The target is peptide deformylase from Bacilli: MTVKAIVTYPAEILEQVCEPVKIFDKKLAKLLTDMYETMIEFDGVGLAAPQIGVNKQIAIVDIDDESGTIELINPEILETSGEQNGIEGCLSFPGLYGEVLRPYYVKIKAYDRKGKPFVMEAEDYLARAIQHEIDHLHGVLFTSKVSKYLDEEELEEVEQND

The starting design is a minibinder: MQQYPARRLLLRARRYMRAAERTGGQKAAIRKTIKDLREYGAKSSPRIRATLNESIRELKKFL

The two are predicted to dock like this:
Amino acid sequence: MTVKAIVTYPAEILEQVCEPVKIFDKKLAKLLTDMYETMIEFDGVGLAAPQIGVNKQIAIVDIDDESGTIELINPEILETSGEQNGIEGCLSFPGLYGEVLRPYYVKIKAYDRKGKPFVMEAEDYLARAIQHEIDHLHGVLFTSKVSKYLDEEELEEVEQND
Amino acid sequence: MQQYPARRLLLRARRYMRAAERTGGQKAAIRKTIKDLREYGAKSSPRIRATLNESIRELKKFL
Repeated sequence: MTVKAIVTYPAEILEQVCEPVKIFDKKLAKLLTDMYETMIEFDGVGLAAPQIGVNKQIAIVDIDDESGTIELINPEILETSGEQNGIEGCLSFPGLYGEVLRPYYVKIKAYDRKGKPFVMEAEDYLARAIQHEIDHLHGVLFTSKVSKYLDEEELEEVEQND
Repeated sequence: MQQYPARRLLLRARRYMRAAERTGGQKAAIRKTIKDLREYGAKSSPRIRATLNESIRELKKFL
């Protein structure tokens, strides 16, 4: 069990395309455990491997709902539909928040830690988190998709209406 | 991915409360979370502060 240091922008690894996982072994399982503990330590709802310095297509998502912790290895977006506007932040950009327009719905395929393929669908906030983390695996940062950044006063306004 | 500050602190509180139910909690971590909630609440609107204070009350049950 190890909490890893978060890689912050402008580190190059954050903008690189990650390599697919080819070997599904105990090192992968350990990495997933370390990623989970890192995400929890930093109060995240998602974490991608490049954010801890690992150039592999591995992400986790846990929005604290009934879906539990979702482990995504070599994920691929199959379908998207709809729209949602919402506020995103990223552990690799401390204190930065912005509005991001994303599909409301996503259908993905990925592999579990044993290398078995699976398909899942997600909507709303879960879909947002999944898409945010998949972007990381392709060197795409949420800042490239922000329409409006929010300062402290604007965040307070959003929080008041939340 | 990370939520904006009030939601993030509430998430932290929920996660520690669930851990405390399973294992008796980590009192130092709970006290730190209460401190952070109080500090953020002090600069927040009355409505947000009330919501954060509810989380503080729930966390205190595990101390």

Nothing here is measured in a lab: every structure and every outcome comes from computational prediction.

The binder's R12, in its first helix, rests against the target's D43 and forms a salt bridge with it. Is predicted binding worse or better with R12N?

Worse, so the starting design remains the template, the best design so far and the basis for the next variant. Asparagine still touches D43 but has no charge to pair with it. The binder's R8 forms a salt bridge there instead, which apparently does not cover the loss.

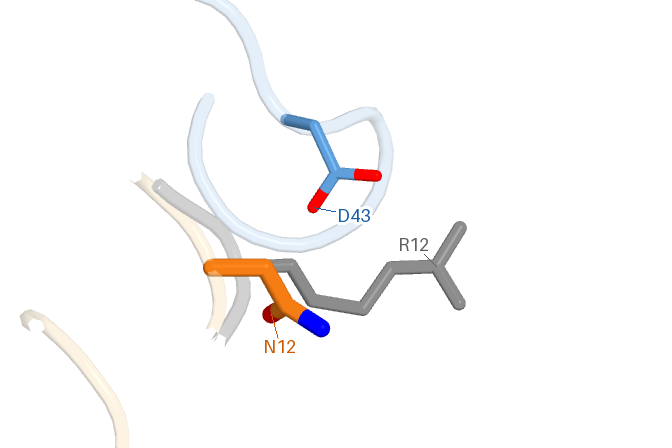
R12N beside the target's D43, with the old side chain in gray, the new one in orange and the target in blue. Dashes in these pictures mark polar contacts in a single prediction; a bond that most other predictions lack is treated as absent in the text.

The binder's R15, also in the first helix, lies against the target's I40 and hydrogen-bonds to the backbone of G44 and D62. R15K: keep or toss?

Toss; predicted binding worsens sharply. Lysine stays against I40, bonds to its backbone and forms a salt bridge with the target's D43, but loses G44 and D62. Positive charge alone seems insufficient: the site probably needs arginine's broad guanidinium group, which can bridge separate backbone carbonyls.

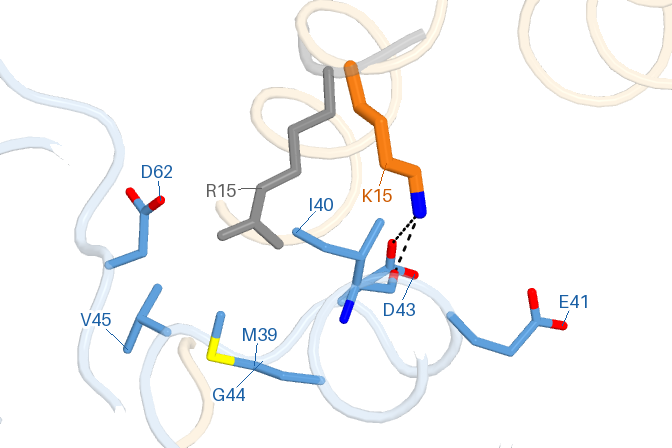
R15K among the target's I40, D43, G44 and D62.

In the binder's opening loop, Q2 bonds to the target's backbone at F42 and G89 and touches C90 and L91, while Q3 lies against V45 and Y125. The binder's S45, in a later loop, touches the target's Q160. Could Q2M+Q3V+S45Y boost affinity?

No, it is predicted to reduce binding, and the template stays. Most contacts survive, but methionine cannot make glutamine's side-chain bond to F42. That is a plausible cost, though this variant does not separate the mutations.

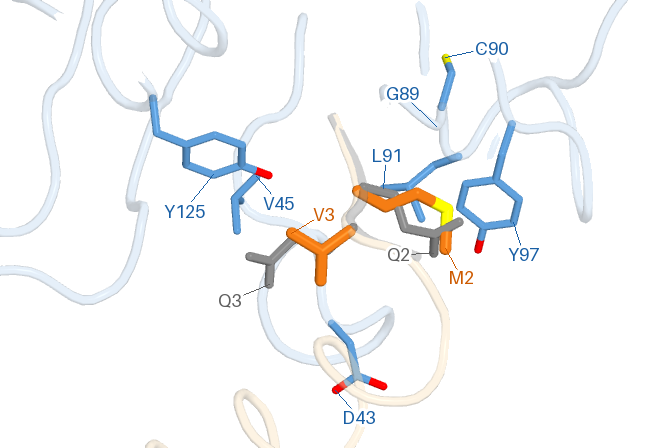
Q2M and Q3V near the target's V45, G89, C90, L91 and Y125.

The binder's R7, early in the first helix, forms a salt bridge with D162, the target's last residue. Does R7H impair binding?

No, it improves predicted binding, and this variant becomes the template. Histidine hydrogen-bonds to D162 and sits against it, while the binder's R8 gains a bond to the target's Y97. A compact polar ring may fit here better than a long, flexible charged chain.

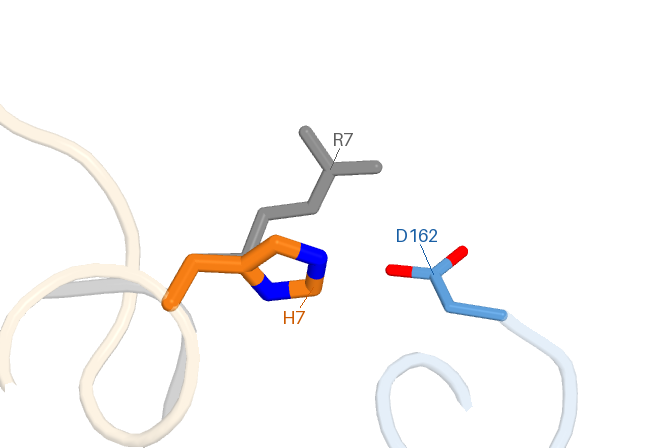
R7H beside the target's D162.

Next door, the binder's A6 touches the target's E159 and bonds to it through the binder backbone. Is predicted binding up, down or flat after A6V?

Down, so alanine stays. Valine makes the same contacts, and the binder's R47 gains a bond to the E159 backbone, so the contacts do not explain the drop on this template.

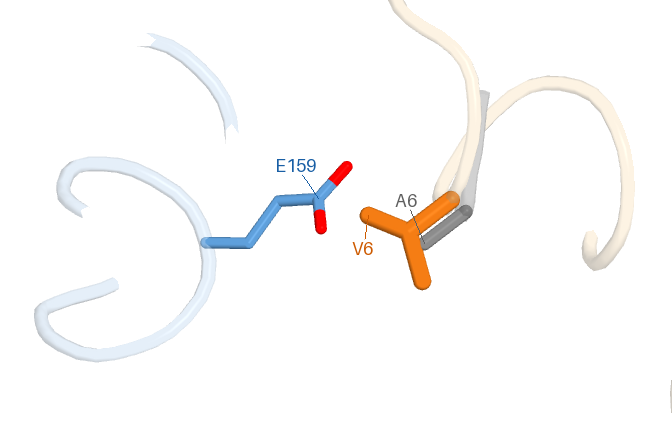
A6V beside the target's E159.

The binder's Y4, just before the first helix, touches the target's I87, Y97, L155, V158 and E159 and bonds to D162. The binder's R47, in the third helix, bonds to the target's Q160 backbone. Is predicted binding worse or better with Y4P+R47K?

Better, and both mutations enter the template. Proline keeps only Y97, L155 and E159, while lysine retains the Q160 bond and also leans on that residue. The binder's Q3 gains a backbone bond to the target's Y97, and its H7 gains bonds to E159. Proline may stiffen the loop in a shape that favors these bonds, but neither mutation is tested alone.

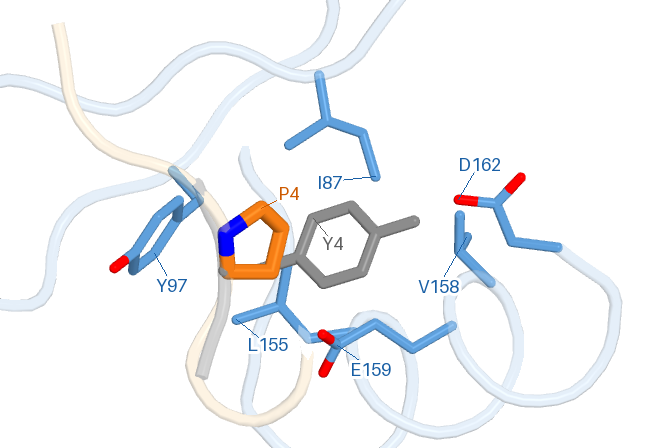
Y4P among the target's I87, Y97, L155, E159 and D162.

The binder's L11, in the first helix, touches the target's D64, its R15 engages I40, G44 and D62, and its K47 holds Q160. L11V+R15L+K47G: keep or toss?

Toss; predicted binding is far worse. The binder has no reliable modelled position, so new contacts cannot be read. Losing R15 is a likely cause, given the lysine result, though trimming L11 and putting glycine in a helix may contribute.

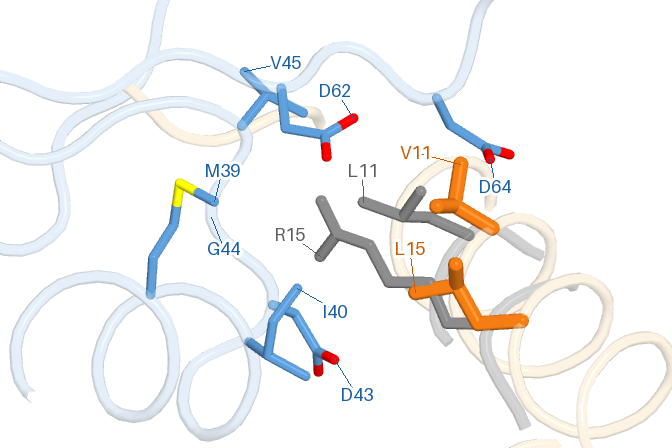
R15L and L11V with the target's I40, G44, D62 and D64.

At the start of the first helix, the binder's P5 rests on the target's Y97 and its A6 makes a backbone bond to E159. Farther along, its R15 bonds to the target's G44 and D62. Could P5V+A6I+R15I boost affinity?

No, it is expected to reduce binding greatly, and the template is unchanged. The prediction settles on no dependable arrangement. Isoleucine's side chain cannot replace arginine's hydrogen bonds, and the branched residues at the helix start may add strain.

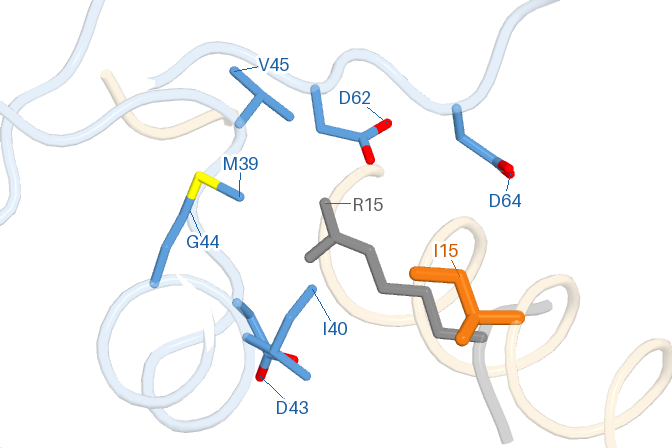
R15I with the target's I40, D43, G44 and D62.

The binder's I48, in the third helix, nestles against E156, E159 and Q160 on a helix near the target's end, while its R15 meets the target's I40, G44 and D62. Does R15F+I48R impair binding?

Yes, predicted binding is severely impaired, and the variant is dropped. Phenylalanine touches I40 without the backbone bonds, and the new arginine touches only E159. Either loss could matter, and a new salt bridge from the binder's K43 to the target's E152 does not appear to compensate.

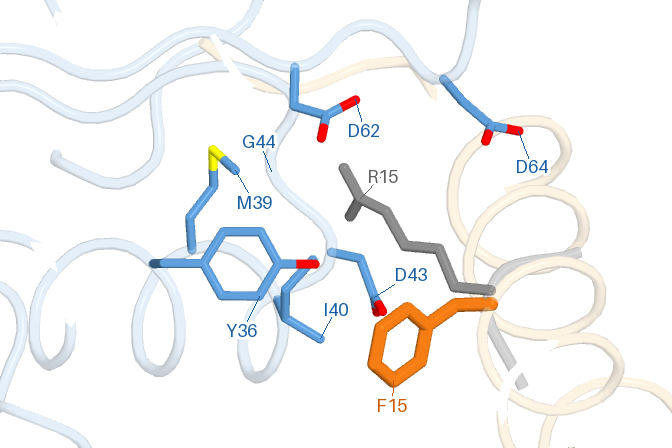
R15F among the target's Y36, I40, G44 and D62.

The template's R15 still lies on the target's I40 and bridges the backbone of G44 and D62. Up, down or flat: predicted binding after R15T alone?

Far down, so arginine stays. No trustworthy placement emerges for the binder. Threonine can form hydrogen bonds, but is probably much too short to reach these partners.

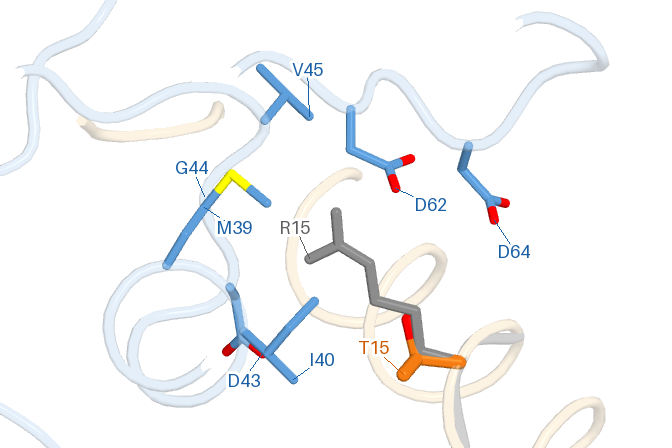
R15T laid onto the template's pose, with the target's I40, G44 and D62.

The binder's K43, in the second helix, only grazes the target's E156. Its S45 bonds to the target's E156 and Q160, and its I48 touches both of those and E159. Is predicted binding worse or better with K43E+S45D+I48L?

Worse, and none of the mutations is kept. Glutamate still grazes E156, aspartate touches Q160 without serine's bonds, and leucine loses E156. A hydrogen bond to the target's E159 is lost from the binder's H7 and gained from its Y40. Adding negative charge beside this acidic helix is probably unfavorable, though the mutations' effects cannot be separated.

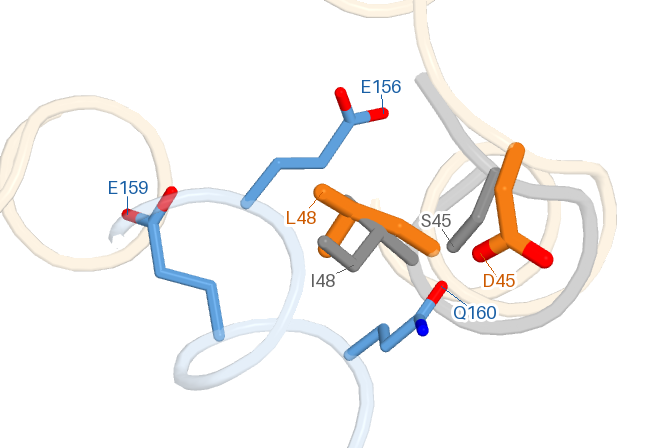
I48L and S45D beside the target's E156, E159 and Q160.

The binder's P5 sits on the target's Y97, and its I48 on the target's E156, E159 and Q160. P5K+I48N: keep or toss?

Toss; modelled binding falls steeply. Lysine makes a backbone bond to E159 but leaves Y97, and asparagine merely brushes E159 and Q160. Hydrogen bonds gained elsewhere do not rescue the variant, which suggests that nonpolar contact matters at one or both positions.

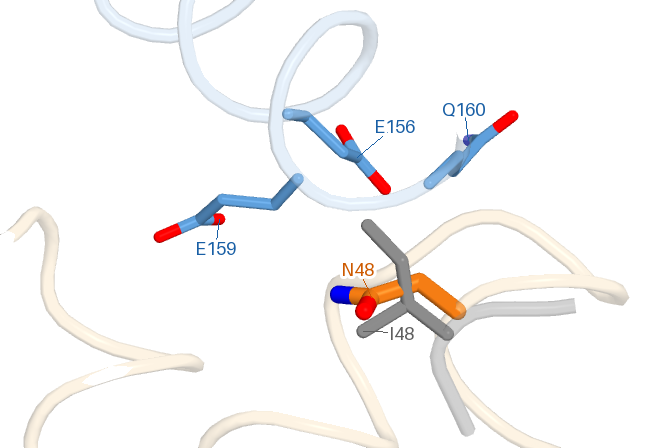
I48N beside the target's E156, E159 and Q160.

The binder's R18, in the first helix, forms a salt bridge with D64 in a target loop. Could R18H boost affinity?

No, it is predicted to weaken binding, so the template keeps arginine. Histidine hardly reaches D64. Being shorter and mostly uncharged, it seems ill suited to sustaining this ion pair.

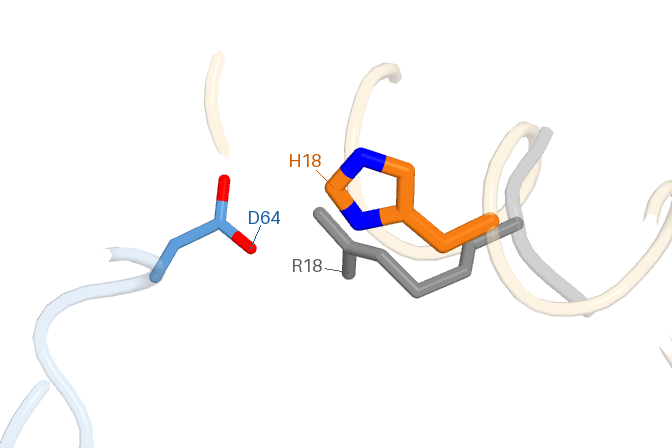
R18H beside the target's D64.

The binder's Q2 now bonds through its side chain to the target's F42 backbone and Y97, pairs backbones with G89, and touches C90 and L91. Does Q2V impair binding?

Yes, predicted binding is impaired, and glutamine stays. Valine keeps the G89 bond and touches C90, L91 and Y97, but the side-chain bonds vanish. The binder's R8 also shifts its bond from the target's Y97 to F42. As with methionine, nonpolar contact seems a poor substitute for glutamine's amide.

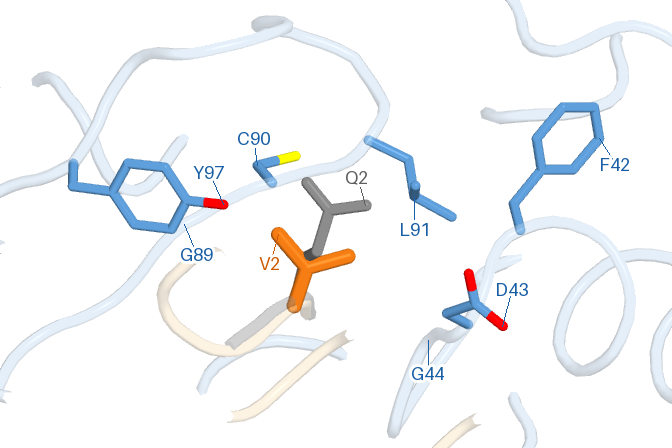
Q2V among the target's F42, G89, C90, L91 and Y97.

The binder's Q3 lies against the target's V45 and Y125, with a backbone bond to Y97. Is predicted binding up, down or flat after Q3L?

Up, and this variant becomes the template. Leucine has the same partners, so no new contact explains the gain. A hydrophobic side chain may simply suit the neighboring valine and aromatic ring.

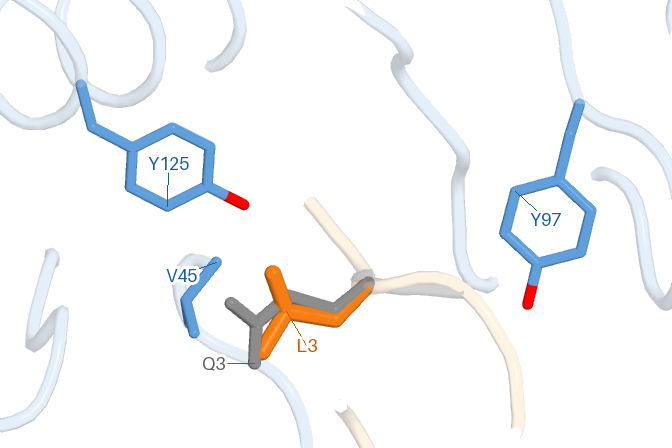
Q3L with the target's V45, Y97 and Y125.

The binder's L3 touches the target's V45 and Y125, and its A6 makes a backbone bond to E159. Its L37, in the second helix, has no lasting contact with the target. Is predicted binding worse or better with L3Q+A6V+L37M?

Better, and all three mutations carry forward. The restored glutamine keeps leucine's partners, valine adds close contact with E159, and methionine also stays out of steady contact. The contacts do not fully explain this, since leucine outranks glutamine in a direct comparison and A6V alone fares worse on an earlier template. Valine may fit better now that the binder has P4, or methionine may help the fold, but neither idea is isolated.

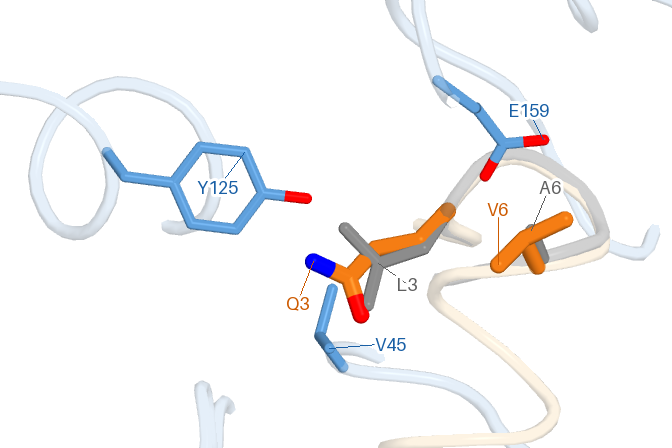
L3Q and A6V with the target's V45, Y125 and E159.

On this template, the binder's R15 again touches the target's I40 and bonds to the backbone of G44 and D62. R15W: keep or toss?

Toss; predicted binding is much worse, and the binder cannot be placed with confidence. Tryptophan offers size, but its rigid ring probably cannot reproduce arginine's hydrogen bonding.

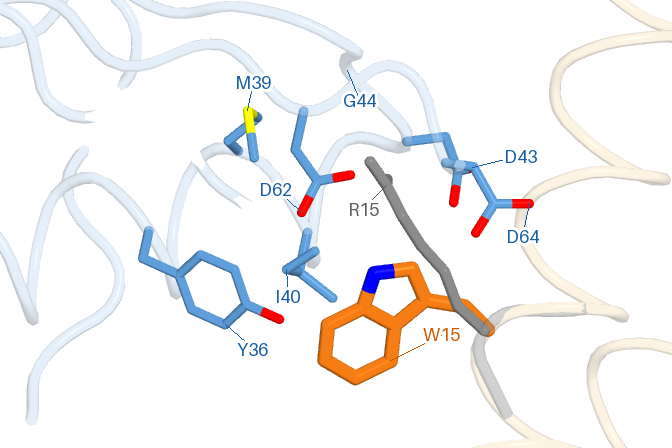
R15W laid onto the template's pose, with the target's Y36, I40, G44 and D62.

Which design ranks highest overall?

The variant carrying Y4P+A6V+R7H+L37M+R47K, which has a confidently modelled interface and is predicted to bind far better than the start: MQQPPVHRLLLRARRYMRAAERTGGQKAAIRKTIKDMREYGAKSSPKIRATLNESIRELKKFL

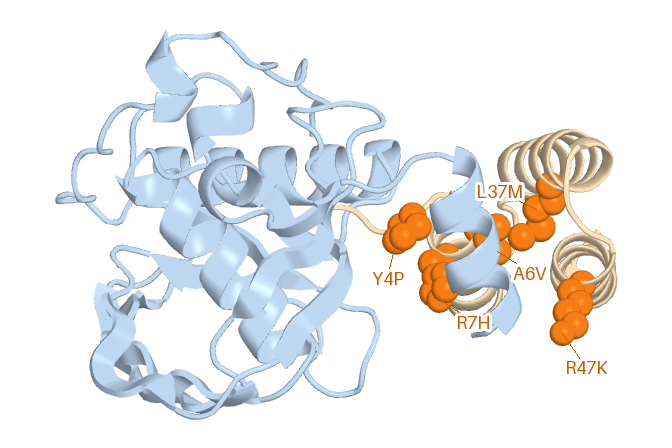
The final complex, with the target in pale blue, the binder in pale orange and side chains that differ from the start as orange spheres.

What does this target want from a binder?

Above all, the predictions favor arginine at binder position 15, bonded to the target's G44 and D62 backbone. Every variant replacing it ranks far lower, even with lysine. They also favor the binder's R12 and R18, paired with the target's D43 and D64.

In the opening loop, the binder's M1 sits among the target's V45, E88, Y125 and H132, though it is never varied. The predictions favor a hydrogen-bonding glutamine at binder position 2, leucine or glutamine at 3, and histidine at 7 facing the target's E159 and D162. Prolines at 4 and 5 against the target's Y97 are supported only by combined mutations, and valine at 6 may depend on its surroundings.

Facing the target's E156, E159 and Q160, the favored binder has serine at 45, lysine at 47 and nonpolar isoleucine at 48, again judged from combinations. The predictions argue against adding acids beside this helix, making position 48 polar, making position 2 nonpolar, or giving up the arginines at 12, 15 and 18.